# Designing an antibody Fv against Spirochaetaceae HPr

The target is HPr from Spirochaetaceae, the phosphocarrier protein of the bacterial phosphotransferase system.

Target sequence: MREKTITLTNPKGIHARPSAMILKTAENYQSSIQLIKEGEVADAGDIMAILSLGAMHGDEITIRADGPDEDAAIEHLLEVFARRFDDD

Starting Fv: VH: QVQLVQSGAEVKKPGSSVKVSCKASGGSISDLGVSWVRQAPGQGLEWMGGISPLLGSTNYAQKFQGRVTITADESTSTAYMELSSLRSEDTAVYYCARDDFGIFGNRIIFGYDLDIWGQGTTVTVSS VL: QSALTQPASVSASPGQSITISCTGTSSDIGYGNFVSWYQQHPGKAPKLLIFDVNNRASGVSHRFSGSKSGNTASLTISGLQAEDEADYYCASVNSDARNVFGTGTKVTVL

The two are predicted to dock like this:
């Protein structure tokens, strides 16, 4: 299992498009992937759970991956967050 | 950058139907919601409905329930809005917009976060 | 379901501030925090300014701000500029999860 905590930098936070990008990124991996905000846990395979986090600019999000490809999954998701979901 | 390009202007007779297309370029509609908004000449904006192809979900404004059908074709990155039983008061510019939809409880919220708009399609209904 | 009520027009001189009201009911504006604001120049598609009551859309000037109290939302434009002359629409999601637009406000820069 691997975890990484980041702070959201995209202005909108996690709305429909960022949630879809997280979901599609997570679908590439066999590992179990979760997003955690203030103790609330969302499975990255469940877009309604991701949206329900209500994550906004400046919130801390922990990305947890557990499985055979957990390192690749974490690195890919960190890149998606760092690019602010291509929200240019 | 994502752009939404709509089909061209249409002139229709009362009682007929119109189907307006909205093609996404520079991206895919499978990651997004699409809402349809119309504007009659000299009038305000009016939300007609929205679709999320990702969630397989559609919702319509009560006023248009039964007359509007909103669909999406992911293979062509195109959304459609079909309005039937046309009347003269349906004369308007019809916009599609990318819908960065949200949720409240267990319900999808369309129409409040429309961040990219098509150019509009003028539909004229006259006898 | 009725459109949200906005003043028909507001005018002010360059550099002044204006506030546009958007009044609904406990079933829409008062129901949740799904208030948005759009700017529309003549002959053009609307542009999103504000979502979730007070959050600016990407690339929108800090001169635009939003707020809400009870059943009324407000858009404030500070430091009014000539290019702010446009129509402005509020929108809210009602308790039936359906969008409702406001009646629209024409802003004139004197």
């Amino acid at each position: 299992m691997r975890e990484k905590t980041i702070t959201l930098t995209n202005p909108k936070g996690i709305h429909a498009r960022p949630s879809a990008m997280i979901l599609k990124t997570a679908e590439n991996y066999q590992s179990s992937i979760q997003l955690i905000k203030e103790g609330e846990v969302a499975d990255a395979g469940d877009i309604m759970a991701i949206l329900s986090l209500g994550a906004m600019h400046g919130d801390e999000i922990t990305i947890r991956a557990d499985g055979p490809d957990e390192d690749a999954a974490i690195e890919h998701l960190l890149e998606v967050f760092a690019r602010r979901f291509d929200d240019d | 950058q994502v752009q939404l390009v709509q089909s061209g202007a249409e002139v229709k007779k009362p009682g007929s139907s119109v189907k307006v297309s909205c093609k996404a370029s520079g991206g895919s509609i499978s990651d997004l919601g699409v809402s349809w908004v119309r504007q009659a000449p000299g009038q305000g904006l009016e939300w007609m409905g929205g679709i999320s192809p990702l969630l397989g979900s559609t919702n319509y404004a009560q006023k248009f329930q039964g007359r509007v059908t909103i669909t999406a074709d992911e293979s062509t990155s195109t959304a459609y809005m079909e309005l039937s039983s046309l009347r003269s008061e349906d004369t308007a510019v019809y916009y599609c917009a990318r819908d960065d939809f949200g949720i409240f409880g267990n319900r999808i919220i369309f129409g409040y976060d429309l961040d990219i708009w098509g150019q509009g399609t003028t539909v004229t209904v006259s006898s | 379901q009725s459109a949200l009520t906005q003043p028909a027009s507001v005018s002010a001189s360059p550099g002044q501030s204006i506030t546009i009201s958007c009044t609904g009911t406990s079933s829409d504006i008062g129901y949740g925090n799904f208030v948005s604001w759009y700017q529309q120049h003549p002959g053009k598609a609307p542009k999103l300014l504000i979502f979730d009551v007070n959050n600016r859309a990407s690339g929108v000037s800090h001169r635009f701000s939003g707020s809400k109290s009870g059943n009324t939302a407000s858009l404030t434009i500070s430091g009014l500029q000539a290019e702010d002359e446009a129509d402005y629409y509020c929108a809210s999601v009602n308790s039936d999860a359906r969008n409702v637009f406001g009646t629209g406000t024409k802003v004139t820069v004197l």

The site combines helical residues (A16, R17, P18, A20, L23, K24, I47, M48, L51, S52) with loop residues (P11, K12, H15, D88). Numbering is sequential along each chain, and Fv residues are marked VH or VL.

All structures and binding changes here are computed, and none has been checked by experiment. Each variant is compared with the baseline, the best design up to that point. The first baseline is the starting Fv, which the model cannot place reliably on HPr.

## VH G105→A, VH D113→I and VL N55→K

These swaps, two in CDR-H3 and one in CDR-L2, come out behind in the prediction. Neither design docks convincingly, so no contacts explain the difference. The starting Fv remains the baseline.

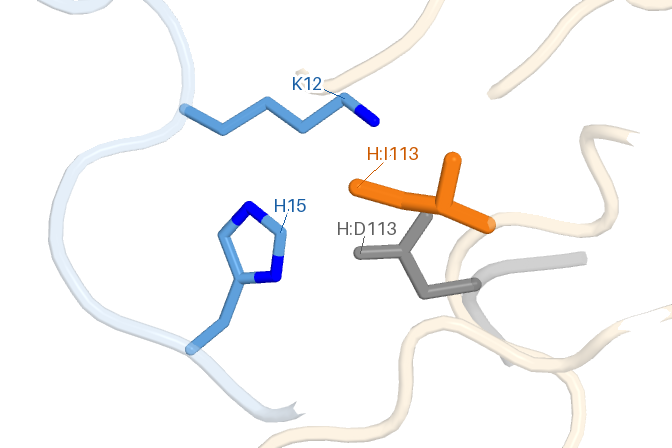
VH D113→I near target K12 and H15, with the old side chain gray, the new one orange and target residues blue. Dashes in these pictures mark polar contacts in a single prediction; the discussion ignores those that don't recur across predictions.

## VH L54→I, G102→R and I103→V

With these swaps the modelled interface improves, and a definite pose emerges. VH I54 in CDR-H2 rests against target L23 and I47. In CDR-H3, VH R102 lies against target H15, while VH V103 meets target M48 and L51. The branched aliphatic side chains plausibly suit this hydrophobic helical surface, though no single swap can take the credit. All three are kept.

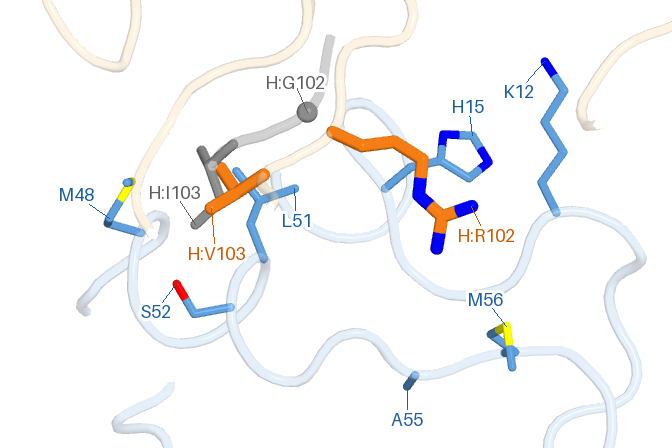
VH I103→V and G102→R, with target residues including H15, M48 and L51.

## VL F51→Y and S58→R

Predicted binding is essentially unchanged. Framework residue VL 51 leans on target K12 with either ring. In CDR-L2, VL R58 keeps the serine's hydrogen bond to the target D88 backbone and adds a salt bridge to target D87, while VH S30 loses its hydrogen bond to target K24. The new ion pair may be too exposed to add much. Neither swap is kept.

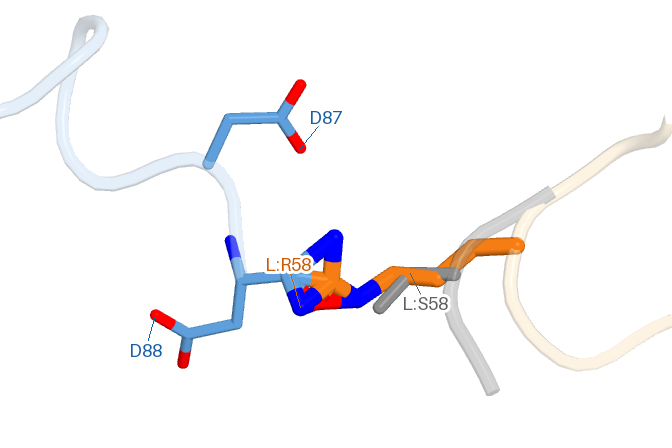
VL S58→R beside target D87 and D88.

## VH D100→E, F101→W and D115→S

This CDR-H3 variant is far less likely to bind, by the model, and no longer has a reliable pose. In the baseline, VH D100 and D115 both form salt bridges with target K12, and D100 also hydrogen-bonds to the backbone of target A16 and R17. VH F101 bonds backbone to backbone with target A16 and contacts L51. Larger side chains may crowd this spot, or the lost charge may matter. The swaps are dropped with their effects unseparated.

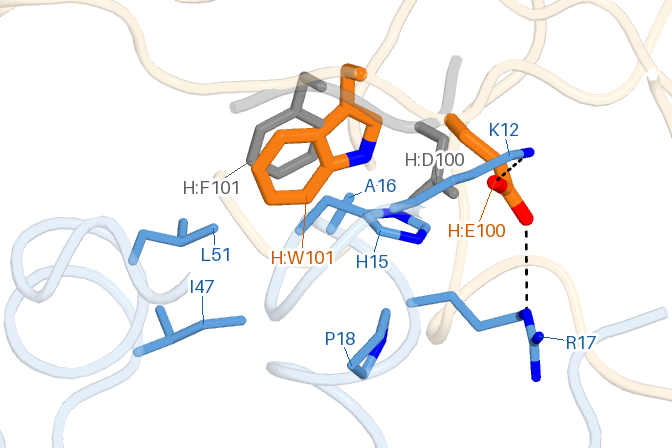
VH D100→E and F101→W, with target residues including K12, A16, R17 and L51.

## VH R98→N

The prediction hardly moves. VH R98, at the base of CDR-H3, sits near the similarly positive target R17, whereas asparagine makes no lasting contact. Any repulsion therefore appears mild, and the baseline keeps its arginine.

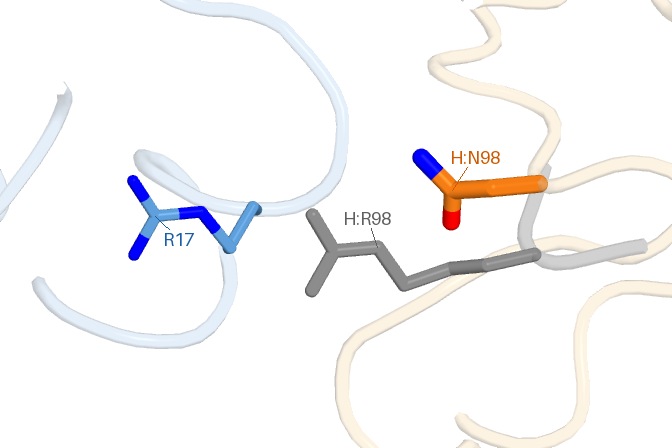
VH R98→N near target R17.

## VH S28→T and D100→H

This pair comes out level in the prediction and is not kept. VH 28 in CDR-H1 stays off the target. VH H100 still touches target K12 and H15 but lacks the aspartate's salt bridge and hydrogen bonds, and VH S30 and D31 let go of target K24. Meanwhile VH R102 gains hydrogen bonds to the backbone of target K12 and A55, which may compensate.

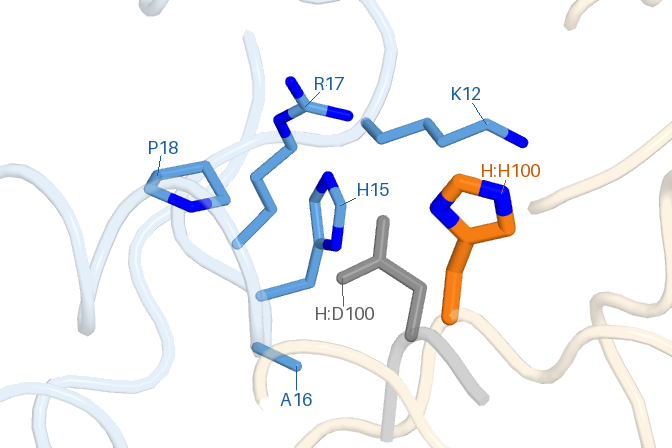
VH D100→H among target K12, H15, A16, R17 and P18.

## VH S28→Q, L32→F and F101→H

The model expects about the same binding from this variant. VH Q28 makes no lasting contact, and VH F32 in CDR-H1 gives up the leucine's contact with target R17. VH H101 preserves the backbone bond to target A16 but leaves L51, which VH L55 now touches. The salt bridge from VH D100 to target K12 and some contacts with K24 also disappear. The contacts do not explain why these losses cost so little, and the baseline stands.

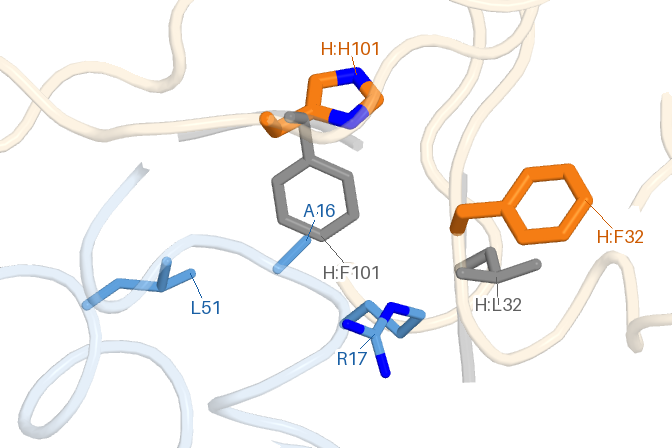
VH F101→H and L32→F, with target A16, R17 and L51.

## VH L32→A

This single swap is predicted to strengthen binding greatly. The leucine presses against target R17, while alanine only grazes A16 and R17, and VH D31 loses some contact with target K24. New contacts therefore do not account for the gain. One possibility is that a small side chain lets CDR-H1 settle more comfortably against the helix than leucine or phenylalanine does. VH A32 joins the baseline.

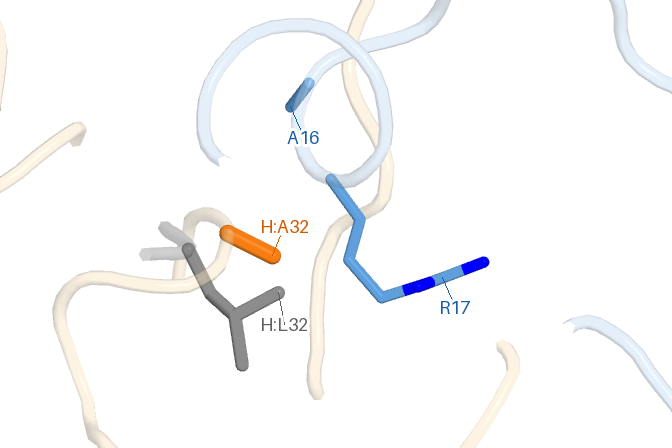
VH L32→A beside target A16 and R17.

## VH Y112→F

The modelled interface neither improves nor deteriorates. Removing this CDR-H3 hydroxyl removes its hydrogen bond to target H15. VH D100 also loses a backbone hydrogen bond to that histidine, while VH I54 gains contact with target A20. The tyrosine's bond seems dispensable, but the swap offers no advantage and is not kept.

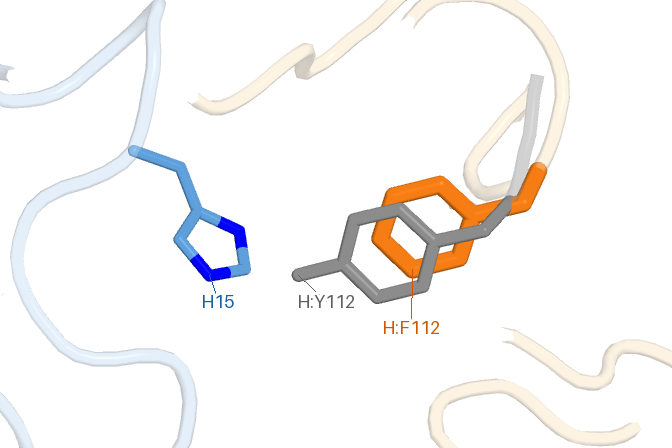
VH Y112→F near target H15.

## VH N106→R

Predicted binding stays much as it is. VH N106 in CDR-H3 only brushes target M48 and S52, and arginine finds no steady partner on this uncharged patch. The position looks peripheral, and asparagine stays.

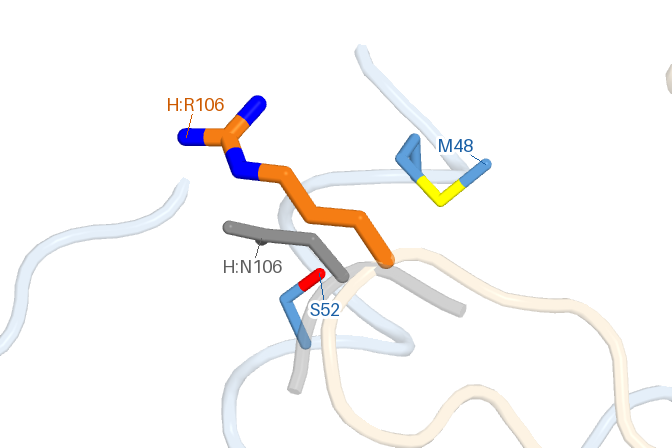
VH N106→R near target M48 and S52.

## VH D100→A and R102→H

The Fv is predicted to bind far more weakly, and its pose becomes uncertain. Alanine cannot reproduce the bonds from the VH D100 side chain to target K12 and the A16 and R17 backbone. The second swap removes VH R102, which hydrogen-bonds to target H15 and the A55 backbone. Since arginine may have covered for the missing aspartate in the VH H100 variant, losing both could leave the loop unanchored. Both swaps are discarded.

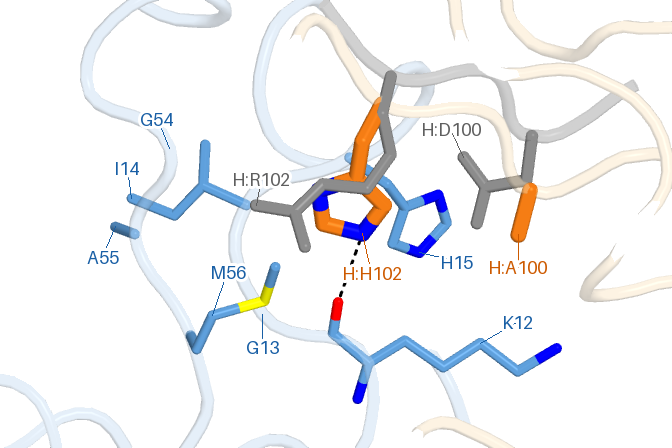
VH R102→H and D100→A, with target residues including K12, H15 and A55.

## VH F101→L

The modelled interface deteriorates, so phenylalanine stays. Leucine still touches target A16 but loses the backbone bond to it and the contact with L51. VH D100 also loses its bonds to the target A16 and R17 backbone, and VH V103 leaves M48. New hydrophobic contacts from VH I54, L55 and I108 do not make up the difference. A flat ring of moderate size may hold the loop in register, which would fit the tolerated histidine variant.

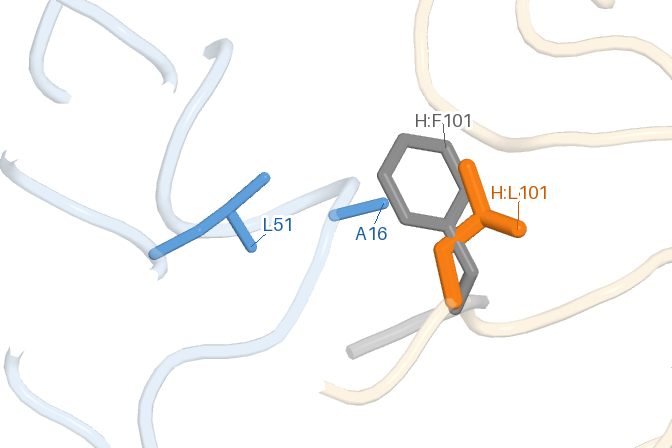
VH F101→L with target A16 and L51.

## VL F51→M

This framework swap comes out ahead in the prediction and is carried forward. Methionine lies against target K12, as phenylalanine and tyrosine do, and VH I54 gains contact with target A20. That contact also appears in variants that do not improve, so it is a poor explanation. A flexible side chain may simply fit along the lysine better than a ring.

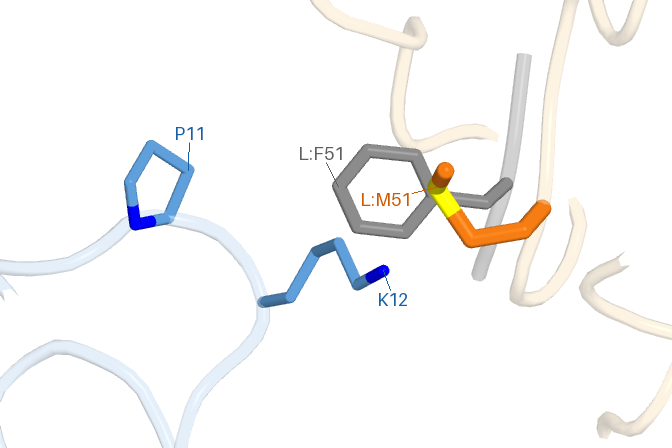
VL F51→M beside target P11 and K12.

## VH D31→L

Leucine here is predicted to weaken binding and is not kept. It breaks the CDR-H1 salt bridge to target K24 and makes no lasting contact in return, and VH S30 loses its hydrogen bond to the same lysine. A polar partner probably suits K24 better, although the VH H100 variant loses these bonds without a net penalty.

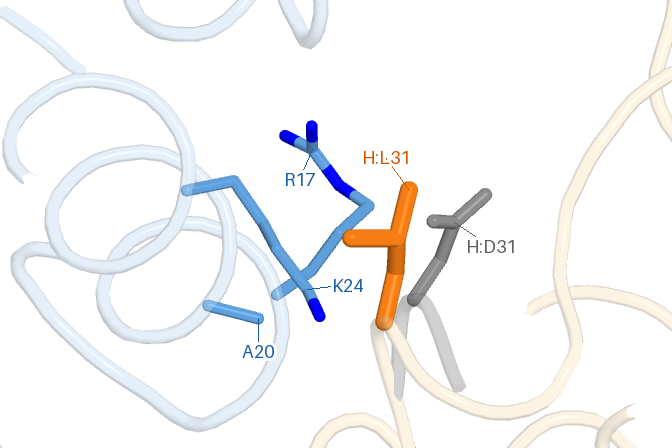
VH D31→L with target R17, A20 and K24.

## VH R102→V and VL N55→I

With this pair the Fv is predicted to bind more tightly. Valine retains the arginine's contact with target H15. VL I55 trades a hydrogen bond to the target P11 backbone for nonpolar contact with P11 and K12, and VL D52 gains a hydrogen bond to target H15. Closer hydrophobic fit around this loop is a plausible reason, but the contribution of each swap is unknown. Both are kept.

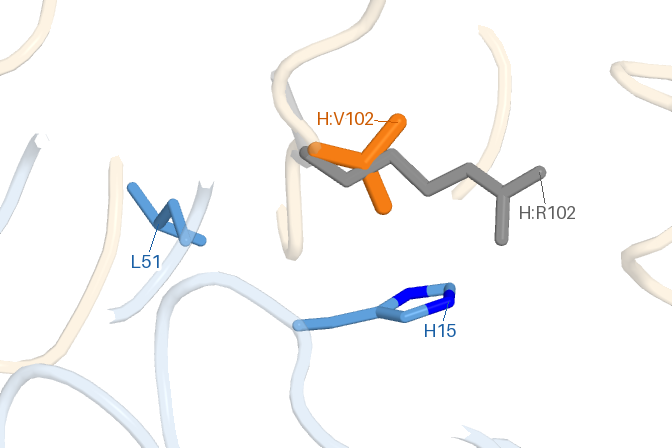
VH R102→V with target H15 and L51.

## The resulting design

The best design carries VH L32→A, L54→I, G102→V and I103→V, together with VL F51→M and N55→I. It comes out far ahead of the starting Fv in the prediction, and its interface is modelled with confidence.

Final Fv: VH: QVQLVQSGAEVKKPGSSVKVSCKASGGSISDAGVSWVRQAPGQGLEWMGGISPILGSTNYAQKFQGRVTITADESTSTAYMELSSLRSEDTAVYYCARDDFVVFGNRIIFGYDLDIWGQGTTVTVSS VL: QSALTQPASVSASPGQSITISCTGTSSDIGYGNFVSWYQQHPGKAPKLLIMDVNIRASGVSHRFSGSKSGNTASLTISGLQAEDEADYYCASVNSDARNVFGTGTKVTVL

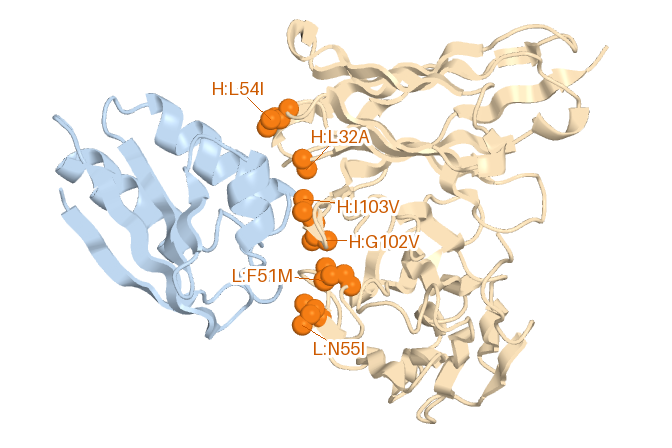
The whole final complex, with the target pale blue, the Fv pale orange and side chains that differ from the start as orange spheres.

## What HPr wants from a binder

Around target K12 and H15, the predictions favor acidic partners flanked by nonpolar side chains. VH D100 and D113 form salt bridges with K12, VL D52 hydrogen-bonds to H15, and VL M51, VL I55 and VH V102 supply nonpolar contact. VH D100 and F101 also bond to the target backbone at the start of the helix, making aspartate and phenylalanine the best-supported choices there.

On the hydrophobic patch of target L23, I47, M48 and L51, the favored design places aliphatic residues at VH 54, 55 and 103. The model also prefers an acid at VH 31 facing target K24, and a small residue at VH 32 beside target R17, which gives the largest predicted gain from a single swap.

The predictions argue against leucine at VH 31 or 101, and against changing VH D100 together with other CDR-H3 contact residues. Variants that add arginine at VL 58 or VH 106, or remove it from VH 98, bring no predicted benefit.